The target is a DUF503 domain-containing protein from an Acidobacteriota bacterium.

Target sequence: MRSRVVTFSFRTDVSGERQDQILNEIAGWKQIEGASHLNRDAKLGLLQRLCYAYVSHDADTDDVVRRLNEFPEIETASEPPRRHL

Starting antibody Fv, numbered sequentially along each chain: VH: DVQLQESGPSLVKPSQTLSLTCSVTGDSITNEGWSWIRKFPGNRLEYMGYVEDEEDTFYNPSLKSRISITRDTSKNQYYLDLNSVTTEDTATYYCANEDLDYWGQGTLVTVSA VL: DIVLTQSPATLSVTPGNSVSLSCRASQSVIPYFHWYQQKSHESPRLLIKYIKFRASGIPSRFRGRGRGTRFRLSINSVETEDFGMYFCQQSDIYPYTFGGGTKLEIK

The two are predicted to dock like this:
Amino acid sequence: MRSRVVTFSFRTDVSGERQDQILNEIAGWKQIEGASHLNRDAKLGLLQRLCYAYVSHDADTDDVVRRLNEFPEIETASEPPRRHL
Amino acid sequence: DVQLQESGPSLVKPSQTLSLTCSVTGDSITNEGWSWIRKFPGNRLEYMGYVEDEEDTFYNPSLKSRISITRDTSKNQYYLDLNSVTTEDTATYYCANEDLDYWGQGTLVTVSA
Amino acid sequence: DIVLTQSPATLSVTPGNSVSLSCRASQSVIPYFHWYQQKSHESPRLLIKYIKFRASGIPSRFRGRGRGTRFRLSINSVETEDFGMYFCQQSDIYPYTFGGGTKLEIK
């Protein structure tokens, strides 16, 4: 049905340490199996702040997106659409 | 506690239609999308497609429009139809949820004259 | 289609030793990359979802990692129950595709 992944980005003024703290907090949510940066070593700062969360099978992905967008440190969170060739 | 079980013929003749049923228990099939996957001799896996509802399906272009995936919500079943089979369609066929988190046991289908 | 190339095709190991299996994608699929195990006469079993997150019931000796187009599955201290086929899979773009598999066998 929907992807089990939500993508989100941190704002530019959020330190790497603070980003790690928030990722650890999110990974503890009942609805989340895990969360991580997409590419911590990216040269572009935007890509470096890009993250994903693996949403539990029985969880409501829309609720996860809403909770993520409540963080002042998070610039945006969304569910990626299906992609077809 | 969701379980999937494939059923259908184990032997199909060339040029016929291969028809399989996946019976889903422990949840309603309306709650997510459902996939068919096959494994050829030699351990090659091929994703065949999914059905989410009657208007939201995907079929692998490699199957050249020979494939149809449908569902029957009243029976909690979904189906694979593969037309005009050849011996190259001999494989073990699996049903699974769309995300491939859990799979049926698989059913071997041999296409032979 | 996105091509996943697994190596080696066969990996022989004595139980108790550690191994690493490789999968390379023809383009980045991060984070939509997964590992499956298939033992003889069984269905595929999800091991690792979204690069590094173990599925429920999967022992901690299984670890996944990936960067760019290169992905690895590590098995520390292989147990006799671990022998079988391992497949990588991408779910970034339909059709989903699988690697050709690595057979893990007893040395």
């Amino acid at each position: 049905m929907r992807s089990r992944v939500v993508t989100f980005s941190f704002r530019t003024d959020v330190s790497g340490e603070r980003q790690d703290q928030i990722l650890n907090e999110i990974a503890g949510w009942k609805q989340i199996e895990g969360a991580s940066h997409l590419n911590r070593d990216a040269k572009l700062g935007l890509l470096q702040r890009l993250c994903y969360a693996y949403v539990s099978h029985d969880a409501d992905t829309d609720d996860v997106v809403r909770r993520l967008n409540e963080f002042p440190e998070i610039e945006t969170a969304s569910e990626p659409p299906r992609r077809h060739l | 506690d969701v379980q999937l079980q494939e059923s259908g013929p184990s032997l199909v003749k060339p040029s016929q239609t291969l028809s399989l049923t996946c019976s889903v228990t422990g949840d309603s099939i309306t709650n997510e999308g459902w996939s068919w996957i096959r494994k050829f001799p030699g351990n090659r896996l091929e994703y065949m497609g999914y059905v989410e509802d009657e208007e939201d399906t995907f079929y692998n272009p490699s199957l050249k429009s020979r494939i149809s995936i449908t569902r029957d919500t009243s029976k909690n079943q979904y189906y694979l139809d593969l037309n005009s089979v050849t011996t190259e369609d001999t494989a073990t066929y699996y049903c699974a949820n769309e995300d491939l988190d859990y799979w049926g046991q698989g059913t071997l289908v041999t296409v032979s004259a | 289609d996105i091509v996943l190339t697994q190596s080696p095709a066969t990996l022989s190991v004595t139980p108790g030793n550690s191994v690493s299996l490789s999968c390379r994608a023809s383009q980045s699929v991060i984070p939509y990359f997964h590992w499956y195990q298939q033992k003889s006469h069984e269905s595929p079993r999800l091991l690792i979802k979204y690069i590094k997150f173990r599925a429920s019931g999967i022992p901690s000796r299984f670890r996944g990692r990936g960067r760019g187009t290169r992905f690895r599955l590590s098995i520390n201290s292989v147990e006799t129950e671990d022998f079988g086929m391992y497949f990588c899979q991408q779910s970034d773009i339909y059709p989903y595709t699988f690697g050709g598999g690595t057979k893990l066998e007893i040395k």

All structures and binding outcomes here are computational predictions, and none has been measured.

## Variant 1: heavy-chain Y50D, light-chain F53H

Heavy-chain Tyr50, in CDR-H2, lies against the target's Arg82 and hydrogen-bonds to both Arg82 and His84. Light-chain Phe53, in CDR-L2, covers target strand residues Gly34, Ala35, Tyr52 and Tyr54. With Y50D and F53H, predicted affinity decreases sharply.

The model cannot place this variant reliably, so there are no new contacts to read. Trading two aromatic rings for smaller, more polar groups may remove too much packing. The starting design remains the current lead.

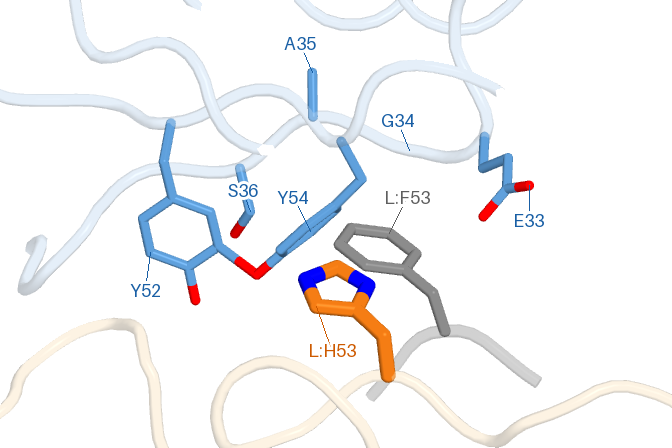
Light-chain F53H near target Gly34, Ala35, Tyr52 and Tyr54, with the old side chain gray, the new one orange and target residues blue. These views use one predicted model apiece and draw its polar contacts as dashes; the text counts only contacts that most of the models share.

## Variant 2: heavy-chain E98D, light-chain Y94E

Heavy-chain Glu98, in CDR-H3, forms a salt bridge with target Arg82 and a hydrogen bond to the backbone of Met1. Light-chain Tyr94, in CDR-L3, rests on target Arg82 and His84 and makes backbone-to-backbone hydrogen bonds with Arg83 and Leu85. The score is essentially unchanged, and neither swap is kept.

Asp98 only grazes target Met1. Glu94 loses the backbone bonds but packs against and hydrogen-bonds to target His84, which may offset some of the losses.

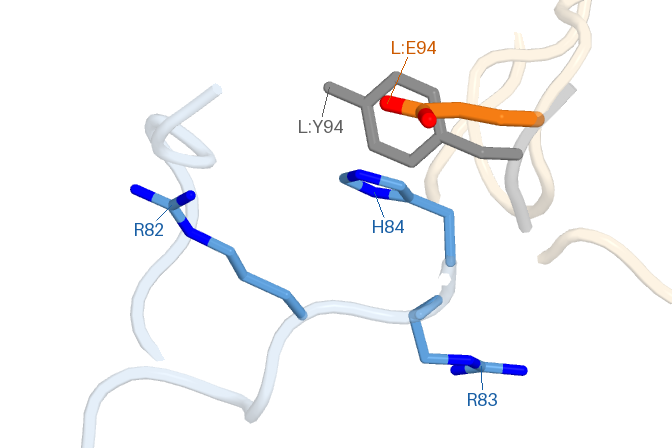
Light-chain Y94E beside target Arg82, Arg83 and His84.

## Variant 3: heavy-chain F58W/E98D

E98D again shortens the side chain that reaches target Met1 and Arg82, while F58W enlarges the CDR-H2 ring lying on target His84. This variant is superior by the score and becomes the current lead.

Trp58 stays on His84, and Asp98 keeps just a light touch on Met1. A broader ring may cover the histidine better, though the pair doesn't isolate that effect. The Glu98 salt bridge appears dispensable, perhaps because heavy-chain Glu52 and Asp56 also pair with target Arg82.

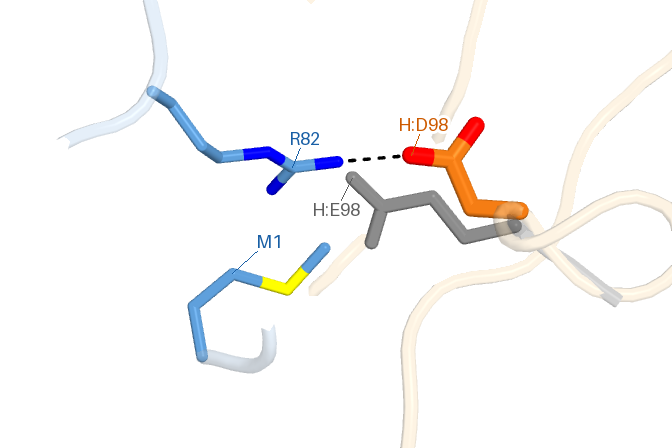
Heavy-chain E98D with target Met1 and Arg82.

## Variant 4: heavy-chain W58S, light-chain Y94L

Heavy-chain Trp58 and light-chain Tyr94 both contact target His84, and Tyr94 also holds the neighboring backbone. Swapping them together makes the antibody less likely to bind, by the model.

Ser58 has no lasting contact with the target. Leu94 still meets His84 but gives up Arg82 and the backbone bonds, and heavy-chain Tyr50 loses its hydrogen bond to His84. The target's C-terminal tail seems less well held, so the current lead stands.

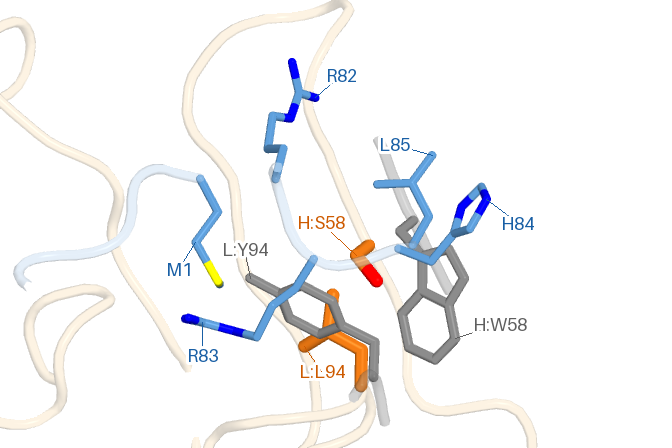
Light-chain Y94L and heavy-chain W58S near target Arg82, Arg83, His84 and Leu85.

## Variant 5: light-chain I30A/F53W

Ile30, in CDR-L1, only brushes target Leu38, while Phe53 lies across target Gly34, Ala35, Tyr52 and Tyr54. Predicted affinity increases, and both swaps join F58W/E98D in the current lead.

Trp53 keeps the phenylalanine's contacts, extends to target Ser36 and hydrogen-bonds to target Tyr52. Glycine and alanine leave room for a wide ring, and tryptophan brings an NH donor as well. That plausibly explains the gain, although Ala30, still barely reaching Leu38, could contribute. The gain comes despite a lost salt bridge between light-chain Arg67 and target Asp41.

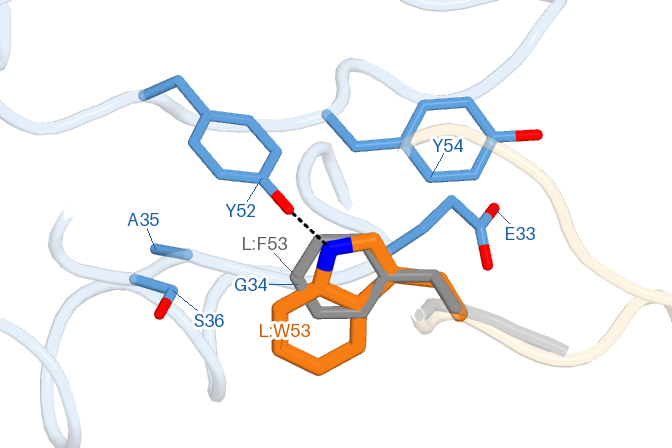
Light-chain F53W against target Gly34, Ala35, Ser36, Tyr52 and Tyr54.

## Variant 6: heavy-chain G33K/D101N

Gly33, in CDR-H1, has no consistent target contact. Asp101, in CDR-H3, forms a salt bridge with target Arg4 in the current lead. The double swap is inferior by the score and is dropped.

Asn101 lets go of Arg4, and Lys33 puts a positive charge near target Arg82, which loses its contacts with heavy-chain Tyr50 and Glu52. Both swaps make the antibody more positive opposite arginines, a likely source of the decline.

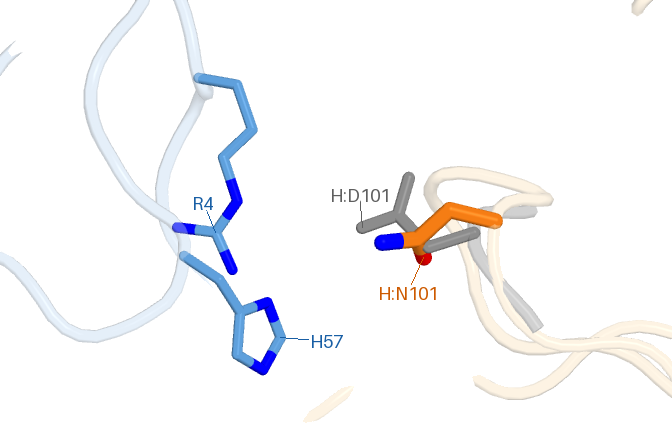
Heavy-chain D101N with target Arg4 and His57.

## Variant 7: light-chain A30R/Y94I

Ala30 sits at the edge of target Leu38, and Tyr94 runs alongside the target's tail from Arg82 to Leu85. By the model, this variant is far less likely to bind, and the current lead holds.

Arg30 gains packing on Leu38 and a hydrogen bond to its backbone. Ile94, however, only skims target Arg83 and Leu85, while heavy-chain Trp58 and light-chain Ile93 both come off His84. Losing the histidine and the backbone pairing together probably outweighs the new contacts.

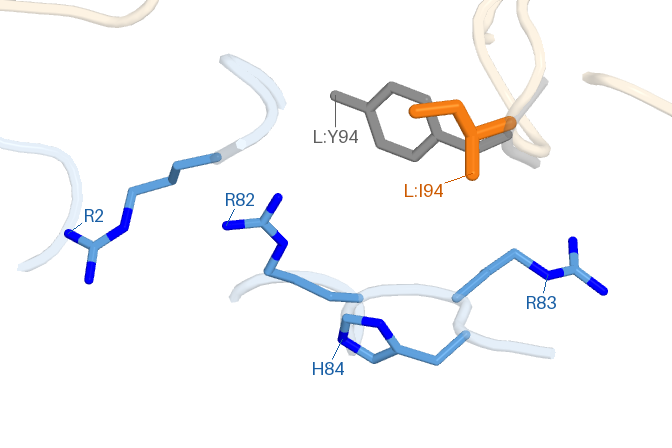
Light-chain Y94I near target Arg82, Arg83 and His84.

## Variant 8: heavy-chain Y50H, light-chain W53Y

Heavy-chain Tyr50 bonds to target Arg82 and His84, and light-chain Trp53 spans the strand patch around target Gly34 and Tyr52. The result is a large decrease in predicted affinity, so neither swap carries forward.

Tyr53 remains well engaged, packing on target Gly34, Tyr52 and Tyr54 and hydrogen-bonding to Ser36 and the Ala35 backbone. His50 hardly reaches target Arg82, and the salt bridge from heavy-chain Asp56 disappears too. The shorter ring at position 50 is the stronger suspect.

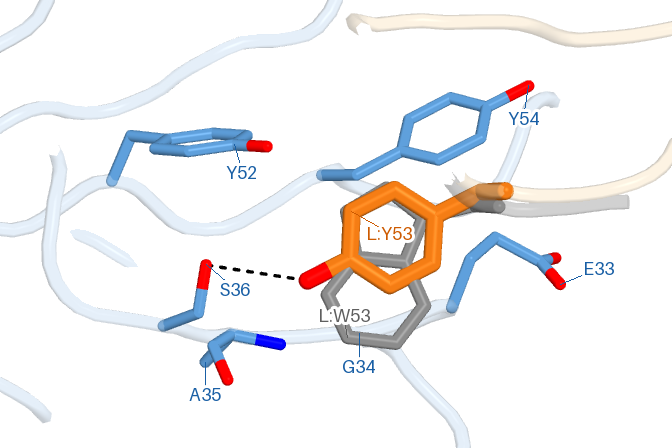
Light-chain W53Y against target Gly34, Ala35, Ser36, Tyr52 and Tyr54.

## Variant 9: heavy-chain Y50L, light-chain I93A

Y50L replaces the ring and hydroxyl that meet target Arg82 and His84. I93A trims a CDR-L3 side chain nestled against target Arg83, His84 and Leu85. The variant scores as inferior to the current lead and is set aside.

Leu50, with no side-chain hydrogen bonds to offer, contacts target Met1 instead. Ala93 retains only a faint contact with Arg83, and light-chain Asp92 loses its salt bridge to that arginine. Both swaps plausibly loosen the tail.

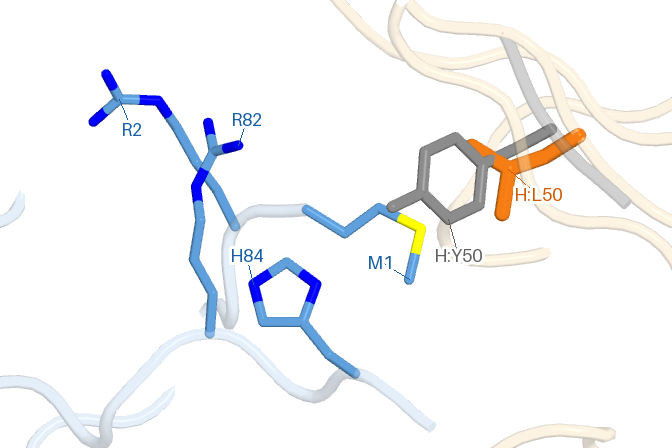
Heavy-chain Y50L with target Met1, Arg82 and His84.

## Variant 10: heavy-chain D56Q/W58S

In CDR-H2, Asp56 pairs with the charge of target Arg82 and Trp58 leans on His84. Predicted affinity decreases steeply, leaving the current lead in place.

Neutral Gln56 scarcely touches Arg82, Ser58 finds no stable partner, and heavy-chain Tyr50 also loses its hold on Arg82. These neighboring residues seem to work as a unit, with acid and rings together positioning the tail.

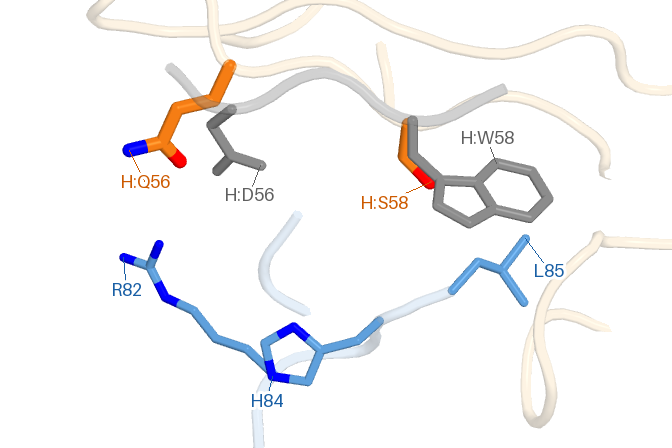
Heavy-chain D56Q/W58S near target Arg82, His84 and Leu85.

## Variant 11: heavy-chain Y50E/W58Y

These swaps replace Tyr50, which contacts target Arg82 and His84, and Trp58, which rests on His84. The model rates the pair as less likely to bind, and it is not kept.

A glutamate might be expected to pair with Arg82, but Glu50 lies against target Met1, and the existing salt bridge from heavy-chain Glu52 is lost. Tyr58 makes only marginal contact with His84. Complementary charge and an aromatic ring apparently aren't enough without the right geometry.

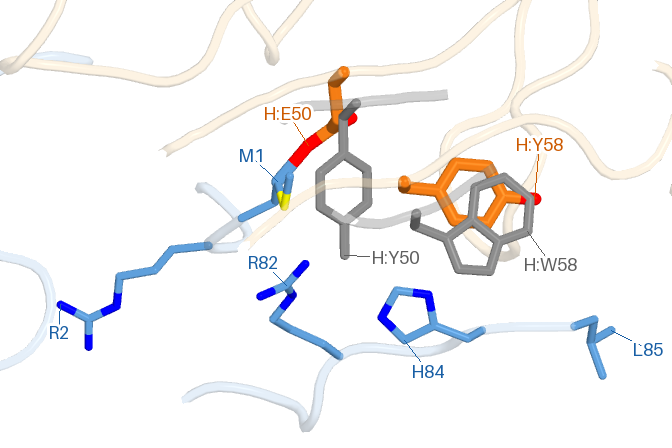
Heavy-chain Y50E/W58Y with target Met1, Arg82 and His84.

## Variant 12: light-chain W53F/Y94L

W53F restores the original ring where Trp53 reaches target Ser36 and bonds to Tyr52. Y94L replaces the tyrosine lying along target Arg82 to Leu85. By the score, the combination is inferior, and the current lead stays.

Phe53 covers its former patch without the Ser36 contact or the hydrogen bond. Leu94 keeps target His84 and the backbone bond to Leu85 but loses Arg82 and Arg83. This fits a benefit from Trp53, though either swap could account for the drop.

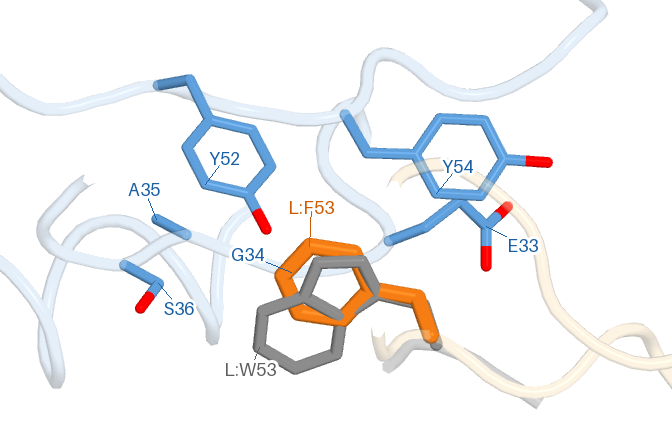
Light-chain W53F against target Gly34, Ala35, Ser36, Tyr52 and Tyr54.

## Variant 13: heavy-chain W58H, light-chain Y50E

Heavy-chain Trp58 contacts target His84. Light-chain Tyr50, in CDR-L2, sits against target Arg4, Val5 and Tyr54, with a backbone hydrogen bond to target Tyr52. Binding becomes much less likely, by the model, and both swaps are discarded.

No dependable pose emerges. Glutamate could in principle attract Arg4, but it is probably a poor substitute for a ring against valine and tyrosine. The smaller His58 may add to the loss.

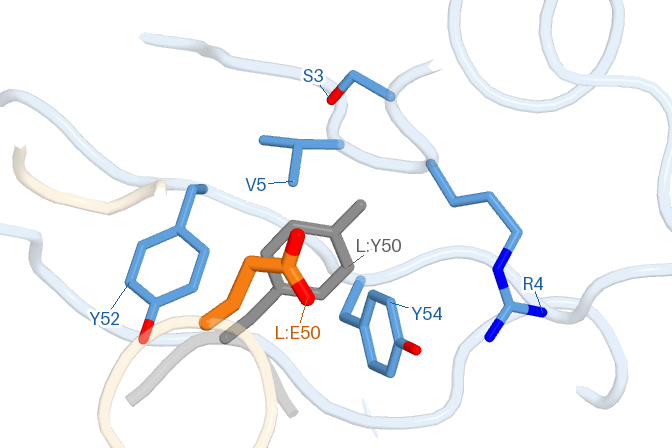
Light-chain Y50E near target Arg4, Val5, Tyr52 and Tyr54.

## Variant 14: light-chain Y32N/Y50R

Tyr32, in CDR-L1, shares target Val5 with Tyr50, which also contacts target Arg4, Tyr52 and Tyr54. Predicted affinity decreases greatly, and the current lead is retained.

Again the model settles on no trustworthy pose, so the cause is uncertain. The swaps strip aromatic cover from Val5 and could bring a positive charge close to Arg4.

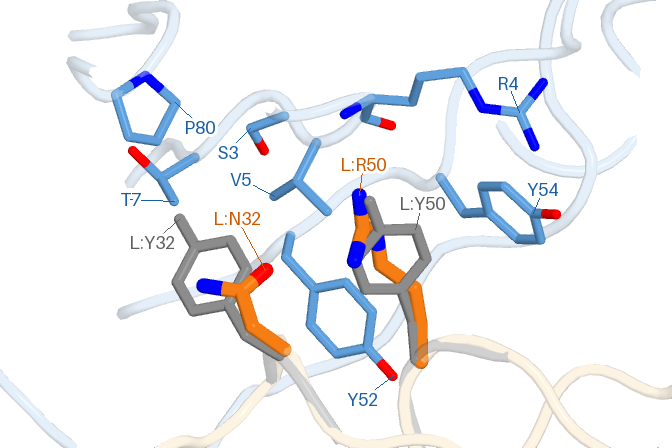
Light-chain Y32N/Y50R, overlaid on the earlier design's pose, near target Arg4, Val5, Tyr52 and Tyr54.

## Variant 15: heavy-chain Y50K/D56A

Both original residues engage target Arg82, Tyr50 through packing and a hydrogen bond, and Asp56 through a salt bridge. Tyr50 also bonds to target His84. This variant is inferior by the score and is not adopted.

Lys50 places a like charge beside Arg82, Ala56 falls out of contact, and light-chain Tyr94 no longer rests on the arginine. Repulsion in place of attraction is the likely explanation.

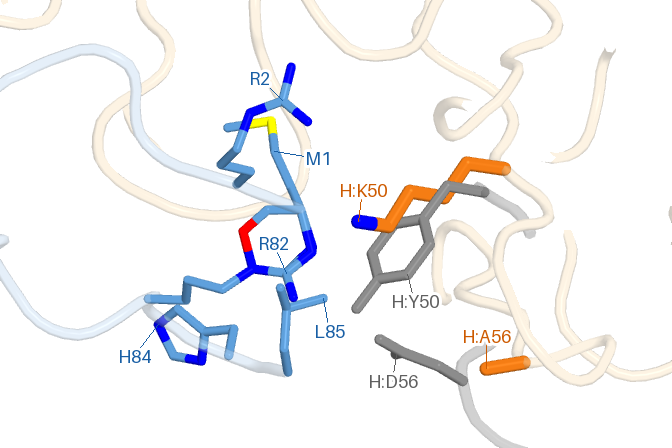
Heavy-chain Y50K/D56A near target Arg82 and His84.

## The resulting design

The best design overall is variant 5, carrying heavy-chain F58W/E98D and light-chain I30A/F53W. It is far superior to the start by the score, and its interface is predicted with confidence.

Final sequence: VH: DVQLQESGPSLVKPSQTLSLTCSVTGDSITNEGWSWIRKFPGNRLEYMGYVEDEEDTWYNPSLKSRISITRDTSKNQYYLDLNSVTTEDTATYYCANDDLDYWGQGTLVTVSA VL: DIVLTQSPATLSVTPGNSVSLSCRASQSVAPYFHWYQQKSHESPRLLIKYIKWRASGIPSRFRGRGRGTRFRLSINSVETEDFGMYFCQQSDIYPYTFGGGTKLEIK

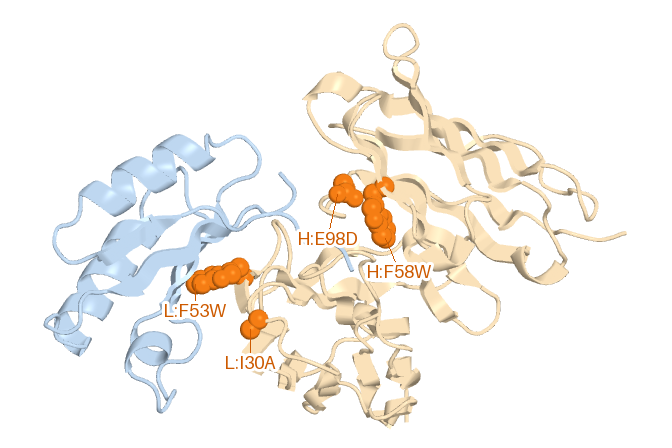
The whole final complex, with the target pale blue, the antibody pale orange and side chains that differ from the start as orange spheres.

## What this target wants

Because every variant changes two residues, the evidence for any single position is indirect. At the target's Arg82 to Leu85 tail, the predictions favor aromatic rings backed by acids. Heavy-chain Tyr50 supplies packing and hydrogen bonds, Glu52 and Asp56 pair with Arg82, and Trp58 covers His84. Light-chain Asp92 pairs with Arg83, while Ile93 and Tyr94 line the tail.

On the target's strands, the predictions favor broad rings from the light chain: Trp53 over Gly34 to Ser36 and the nearby tyrosines, and Tyr32 and Tyr50 around Val5. Target Arg4 is best met by acids, here heavy-chain Asp99 and Asp101. Shorter side chains are tolerated at heavy-chain 98 and light-chain 30.

The predictions argue against positive charge near target Arg82, neutralizing heavy-chain Asp56 or Asp101, and shrinking heavy-chain Trp58. At light-chain 94, variants with leucine or isoleucine lose ground, while the one with glutamate breaks even. Above all, they favor keeping Tyr50 in both chains, since every variant that replaces either one has lower predicted affinity.